The target is a bacterial nucleotidyltransferase domain-containing protein.

Target sequence: MKRIEDIDTGLKPQVIAAIRGVLLEYPEIESAILYGSRATGQWRRASDIDLTLTGKSLTYARLCEIDYELDELLLPWKIDLSILHQIKNPELVRRIEIDGVLLYEAHTKDETVTPSVSGNTS

Starting minibinder sequence: NRLEKKFAERKNDPKWRELEKLYKALKKDPSPENIKRFKDLAKEIANELPEEEFDEFFEDMAEVRRENMRGERELKKKALEKIDEKLAQ

Computed backbone of the complex, before any changes:
Amino acid sequence: MKRIEDIDTGLKPQVIAAIRGVLLEYPEIESAILYGSRATGQWRRASDIDLTLTGKSLTYARLCEIDYELDELLLPWKIDLSILHQIKNPELVRRIEIDGVLLYEAHTKDETVTPSVSGNTS
Amino acid sequence: NRLEKKFAERKNDPKWRELEKLYKALKKDPSPENIKRFKDLAKEIANELPEEEFDEFFEDMAEVRRENMRGERELKKKALEKIDEKLAQ
């Protein structure tokens, strides 16, 4: 799957970082996939953000919480949020699989271990 | 109000006059239909603006959306509390 860094979505890095910051708070989220016009390069400046989440443990209750927290970012774009495995339209699922762009993946966060370098151990 | 100033500056533009109509209707009745009509036209206008005007206008549209989604946010919050009560067993 393409990565968001490889695609011109028309979204500034700080917007993507803000969305990722919300998603990080929900360990049930395995990944977030951008689709629609922003994923295919057919976006315009005011296009919505079409986002679908993966995660076997994701529930509708968690989707509502995530949606609420994304709304609290007060971004000017509307974020259309869904859970991939709950989408019933098979043509939409196929388009997401073909055109989707990975915006977020739940990996081990980079932990920068910055112990006292060098030094002595006294 | 910055947006109202823009309406006055653009009063000869049919799209901006229609946006103003929808804005006034939305302030009076923030129904889903009125929100959608305003949003769709506002995005069309935003996409036609020069780059130096886009960010300011699009932020103005986000403020309008936020003002009119207060009721929807409250309903979402209540629905979320109901779901949490079920999950808490």

All structures and binding effects described here are computed predictions, not measurements.

## Mutant 1: position 66

Q: Binder R66, in helix 4, packs against target L74. What is the expected effect of changing R to Y at position 66?

A: It is expected to diminish binding, so the starting design remains the parent sequence. The mutant has no reliably modelled binding pose, which leaves its contacts unknown. Possibly a flexible arginine can lie along this target loop where a rigid ring cannot.

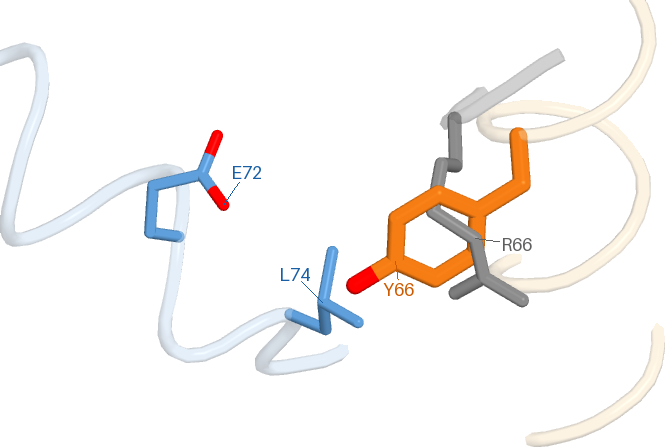
R to Y at position 66, overlaid on the earlier pose near target E72 and L74, with the old side chain gray, the new one orange and target residues blue. Here and below, any dashes link polar atoms that lie close in one sampled model; the text follows the consensus of the predictions, so the two can differ.

## Mutant 2: position 80

Q: Binder L80, in helix 4, rests on target C64 and E65. If we introduce L to A at position 80, what happens to binding?

A: Predicted binding increases greatly, and this mutant becomes the parent sequence. A80 packs against target Y60 instead.

Other contacts shift too. Binder K39 gains a salt bridge with target D48, while binder R65 hydrogen-bonds to the backbone of target W77 and packs on K78. The salt bridges from binder R73 to target E72 and binder K76 to target D71 disappear, as does the packing of binder I83 on target A61. The smaller side chain probably lets helix 4 settle into a better position against the target helix.

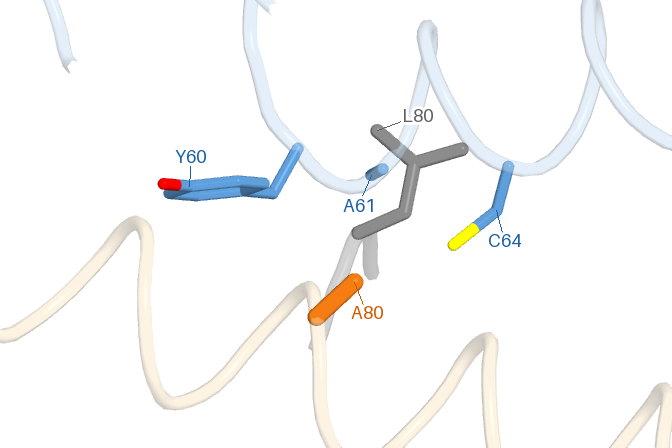
L to A at position 80, with the old binder overlaid on the new pose beside target Y60, A61 and C64.

## Mutant 3: position 77

Q: Binder K77, in helix 4, has no lasting contact with the target. After K to L at position 77, how well does the binder bind?

A: Better than before, according to the prediction, and the substitution is carried forward. L77 packs against target A61. Leucine suits a helix and can cover alanine's methyl group without burying a charge, which may explain the gain.

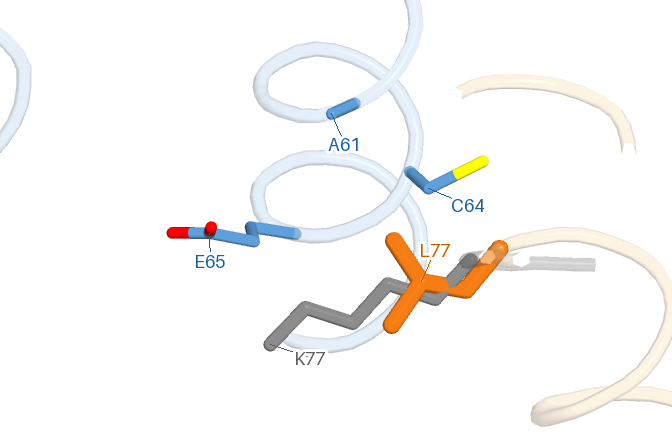
K to L at position 77, beside target A61, C64 and E65.

## Mutant 4: positions 47 and 87

Q: Binder N47, in helix 3, packs on target R44 and A46. Its side chain hydrogen-bonds to the backbone of R45 and A46, and its own backbone bonds to R45. Binder L87, in helix 4, packs on target Y60. True or false: N to D at position 47 with L to E at position 87 would cost some binding.

A: True, binding is predicted to fall, and the parent sequence stays. D47 gains a salt bridge with target R44 but loses its packing on A46 and its side-chain bond to the R45 backbone. E87 makes no stable contact, and binder R65 loses its hydrogen bond to the backbone of target L75.

Aspartate cannot donate a hydrogen bond as asparagine does, and glutamate is a poor cover for an aromatic ring. Either substitution could be responsible.

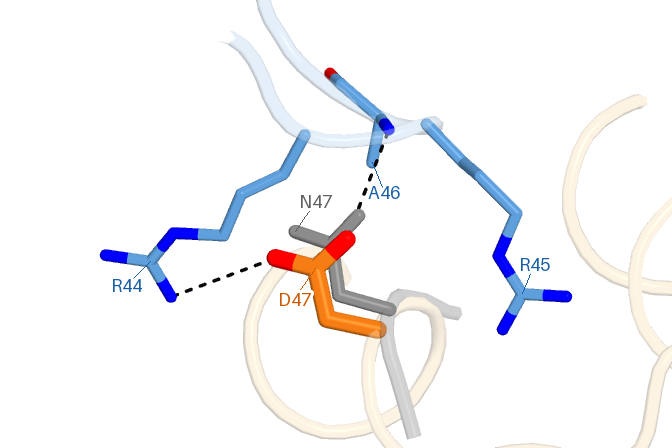
N to D at position 47, beside target R44, R45 and A46.

## Mutant 5: position 39

Q: In the current parent sequence, binder K39 in helix 3 lies close to target K78. What is the expected effect of K to M at position 39?

A: It is expected to enhance binding, and the mutant becomes the parent sequence. M39 has no persistent target contact, and binder R65 loses its bond to the backbone of target L75. The benefit probably comes from removing the repulsion between the positively charged lysines.

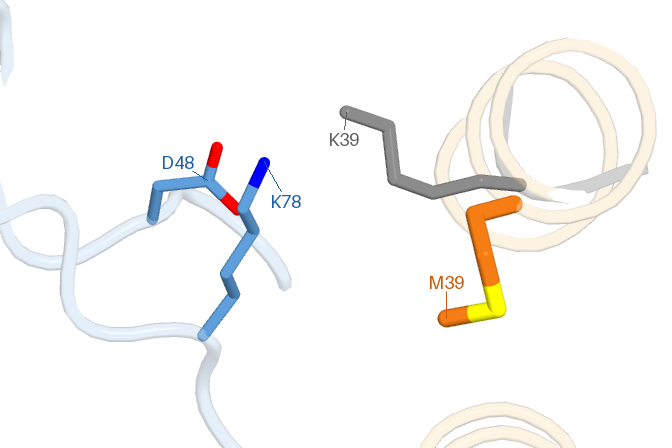
K to M at position 39, near target D48 and K78.

## Mutant 6: position 54

Q: Binder F54, in helix 4, packs against target R45 and A46. Suppose we introduce F to Y at position 54. What happens to binding?

A: Predicted binding decreases sharply, so F54 is retained. Y54 still packs on target R45 and forms hydrogen bonds to its backbone and to W77, but it no longer packs on A46.

Binder F58 also leaves target A46 and gains contact with L75. The bonds from the binder N47 backbone to target R45 and from binder R65 to the target P76 backbone are lost. Salt bridges appear from binder D55 to target K12 and binder R65 to target D71. Accommodating the hydroxyl seems to disturb a close fit, and the new polar contacts do not compensate.

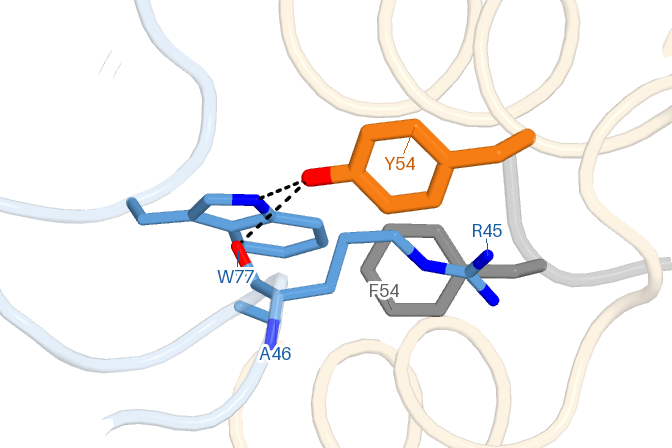
F to Y at position 54, beside target R45, A46 and W77.

## Mutant 7: positions 47 and 49

Q: Binder N47 holds the target loop from R44 to A46, and binder L49, in the loop after helix 3, hydrogen-bonds through its backbone to target R45. After N to A at position 47 and L to Y at position 49, how well does the binder bind?

A: Much less well, by the prediction, and neither substitution is kept. No dependable pose emerges. Alanine cannot make asparagine's side-chain hydrogen bonds, and tyrosine might distort the binder loop, but their effects cannot be separated here.

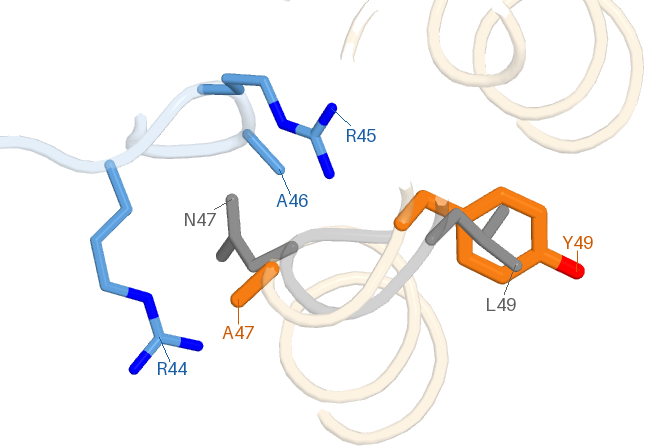
N to A at position 47 and L to Y at position 49, overlaid on the earlier pose beside target R44, R45 and A46.

## Mutant 8: position 62

Q: Binder A62, in helix 4, sits against target P76. True or false: A to M at position 62 would cost some binding.

A: True, and the predicted loss is large, so the parent sequence stands. M62 packs on target P76 and also reaches K78. However, binder R65 and R66 lose their hydrogen bonds to the backbone of target P76 and L74, respectively. The longer side chain probably holds the helix too far from this loop for its neighbours to bond well.

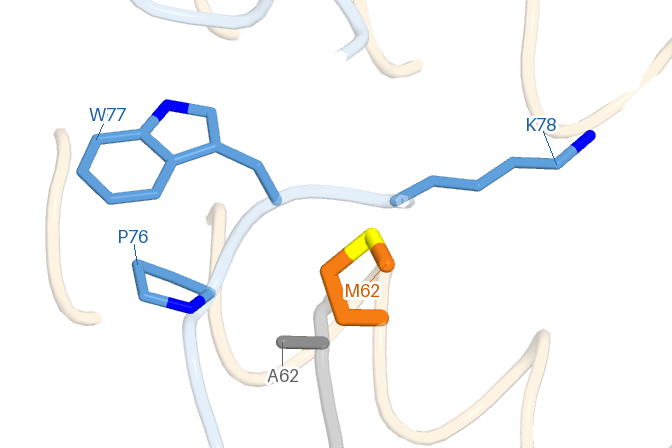
A to M at position 62, beside target P76, W77 and K78.

## Mutant 9: positions 43 and 47

Q: Binder K43, in helix 3, packs on target A46 and forms a salt bridge with D48, while binder N47 bonds to the adjacent target backbone. What is the expected effect of K to F at position 43 together with N to E at position 47?

A: Binding is expected to diminish greatly, and both substitutions are dropped. The mutant cannot be placed on the target with confidence. Phenylalanine cannot form the salt bridge, and glutamate is longer than asparagine and lacks its donor group. Either or both may matter.

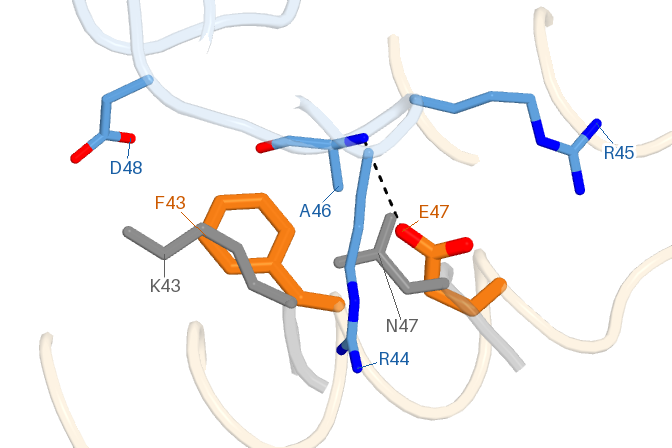
K to F at position 43 and N to E at position 47, with target R44, R45, A46 and D48.

## Mutant 10: position 31

Q: Binder S31 lies in a loop and makes no regular contact with the target. If we introduce S to T at position 31, what happens to binding?

A: Predicted binding stays about the same, and the parent sequence is unchanged. T31 is also clear of the target, so a similar result for a similar side chain is unsurprising.

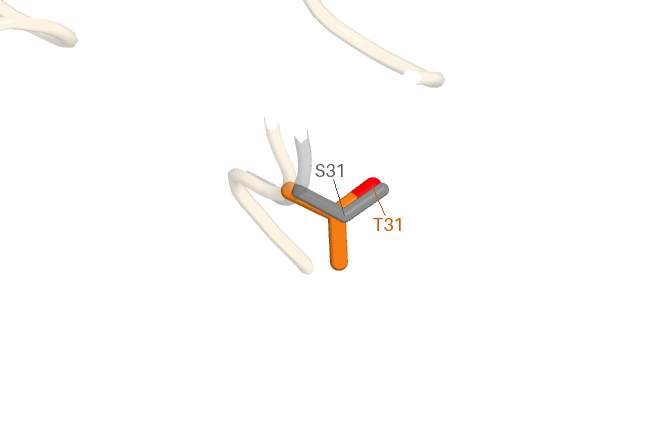
S to T at position 31, with no target residue close enough to draw.

## Mutant 11: position 47

Q: Binder N47 packs and hydrogen-bonds along target R44 to A46. After N to R at position 47 alone, how well does the binder bind?

A: Far less well in the prediction, with no convincing pose, so N47 stays. Arginine would bring bulk and positive charge next to target R44 and R45.

This mutant isolates the position, and the mutants containing D, A or E here also fared worse, though each carried another substitution. A reasonable inference is that the target backbone suits a short, neutral amide that both donates and accepts hydrogen bonds.

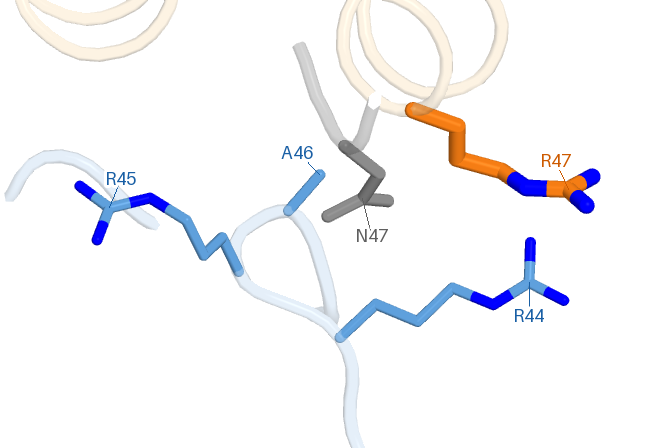
N to R at position 47, overlaid on the earlier pose beside target R44, R45 and A46.

## Mutant 12: positions 61 and 81

Q: In helix 4, binder M61 has no consistent target contact, and binder E81 only grazes target A61. True or false: M to Y at position 61 with E to K at position 81 would cost some binding.

A: False; it is predicted to gain binding, and both substitutions enter the parent sequence. Y61 brushes target D48, P76 and K78, while K81 still only grazes A61. Binder R65 regains its hydrogen bond to the backbone of target L75.

The ring may fill space at the interface edge, or the charge reversal may suit the acidic residues along the target helix. Such light contacts do not settle which substitution helps.

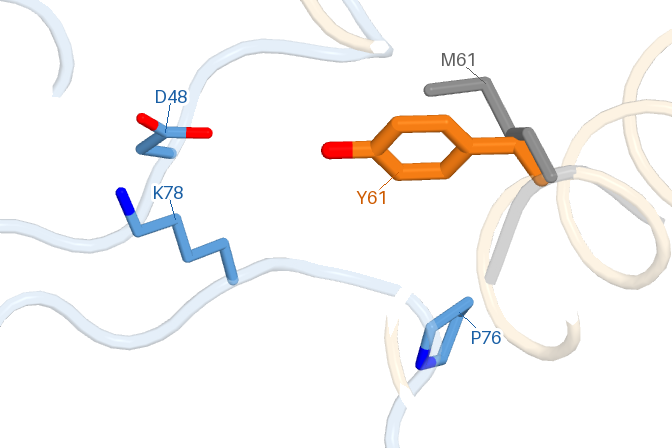
M to Y at position 61, near target D48, P76 and K78.

## Mutant 13: position 31

Q: Binder S31 is still away from the target in the new parent sequence. What is the expected effect of S to T at position 31 now?

A: It is expected to have essentially no effect, and S31 is retained. As before, T31 finds no target partner.

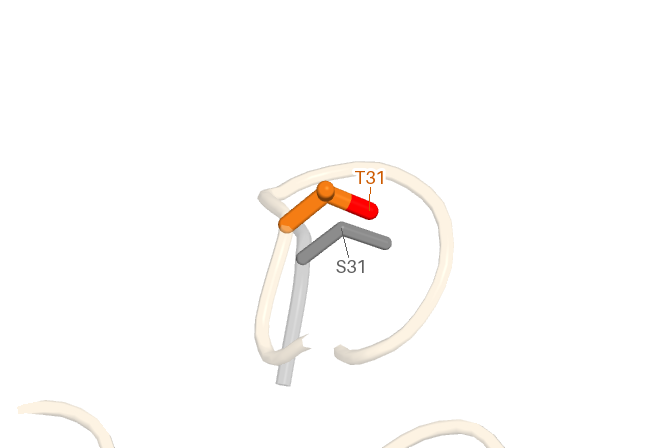
S to T at position 31, with no target residue within drawing range.

## Mutant 14: positions 22 and 36

Q: Neither binder L22 in helix 2 nor binder K36 in helix 3 maintains a target contact. If we introduce L to A at position 22 and K to E at position 36, what happens to binding?

A: Predicted binding stays roughly level, and the parent sequence is kept. Neither new residue engages the target, which probably accounts for the result. Binder R73 loses a hydrogen bond to target Y68 at no evident cost.

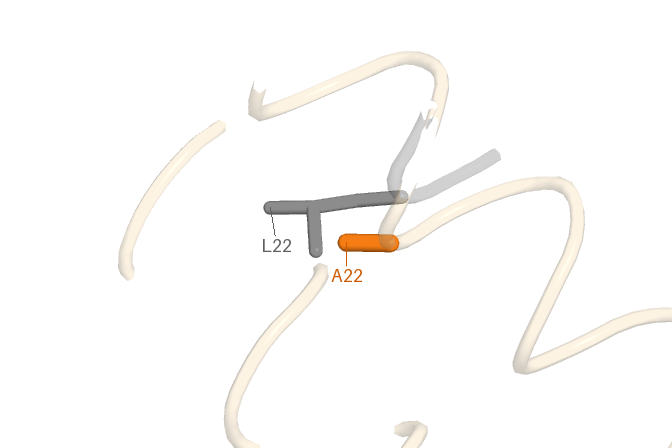
L to A at position 22, with no target residue near enough to show.

## Mutant 15: position 36

Q: Binder K36 lies outside the interface. After K to E at position 36 alone, how well does the binder bind?

A: It is predicted to bind about as well as before, so the substitution is not adopted. E36 has no stable target contact, and the bond from binder R73 to target Y68 again disappears. Charge here seems to matter little, unlike at binder position 39, which faced a target lysine.

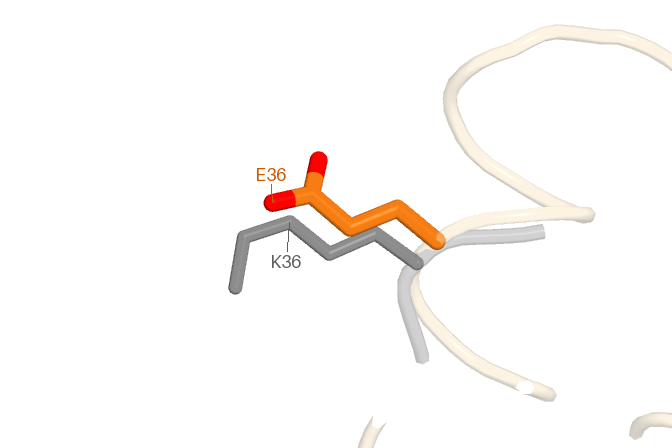
K to E at position 36, with no target residue close enough to draw.

## Mutant 16: positions 84 and 87

Q: In helix 4, binder D84 packs on target T59 and Y60 and hydrogen-bonds to the backbone of Y60 and A61. Binder L87 also packs on Y60. True or false: D to Y at position 84 with L to H at position 87 would cost some binding.

A: False; predicted binding is about the same, and the parent sequence stays. Neither new residue holds a target contact. Binder L77 leaves target A61 and binder I83 leaves Y60, while binder R73 trades its hydrogen bond to target Y68 for a salt bridge with D71. The contacts do not explain why these losses cost so little.

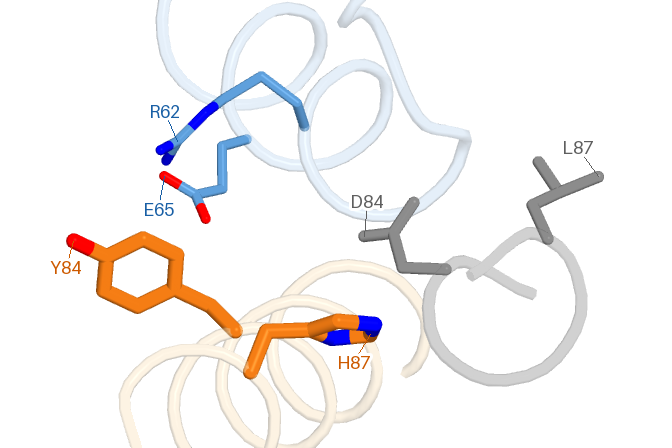
D to Y at position 84 and L to H at position 87, with the old binder overlaid on the new pose near target R62 and E65.

## What this target wants

The best design is mutant 12, which has a confidently modelled interface and is predicted to bind far better than the start. It carries K to M at position 39, M to Y at position 61, K to L at position 77, L to A at position 80 and E to K at position 81.

Final sequence: NRLEKKFAERKNDPKWRELEKLYKALKKDPSPENIKRFMDLAKEIANELPEEEFDEFFEDYAEVRRENMRGERELKLKAAKKIDEKLAQ

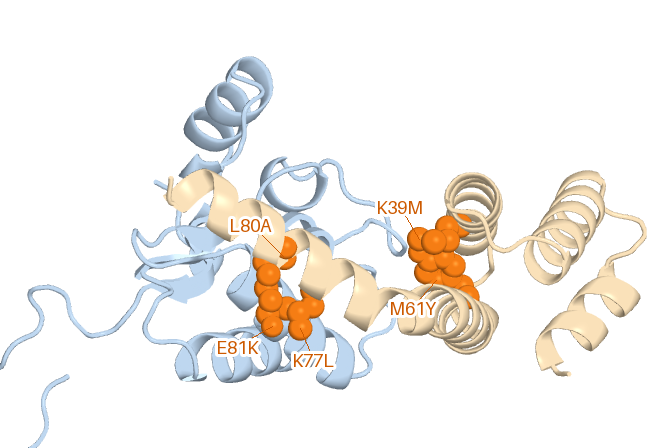
The final complex, with the target pale blue, the binder pale orange and side chains that differ from the start as orange spheres.

At the target loop from R44 to D48, the predictions favor asparagine at binder position 47 and phenylalanine, without a hydroxyl, at 54. Binder K43 and E44 supply salt bridges to target D48 and R44, although neither was tested alone.

At the target loop from L74 to K78, they favor a small residue at binder position 62, with F58 packing nearby and R65 and R66 bonding to the target backbone. A neutral residue at binder position 39 is preferred to lysine, and Y61 and K81 are supported only as a pair.

Against the target helix bearing Y60 and A61, they favor alanine at binder position 80 and hydrophobic leucine at 77. Binder I83, D84 and L87 also meet Y60, but their contacts appear less essential.

The predictions argue against replacing binder N47, adding bulk at 62 or 80, and placing tyrosine at 54 or 66. New contacts appear to be a poor trade when they disrupt hydrogen bonding and packing along the target's loops.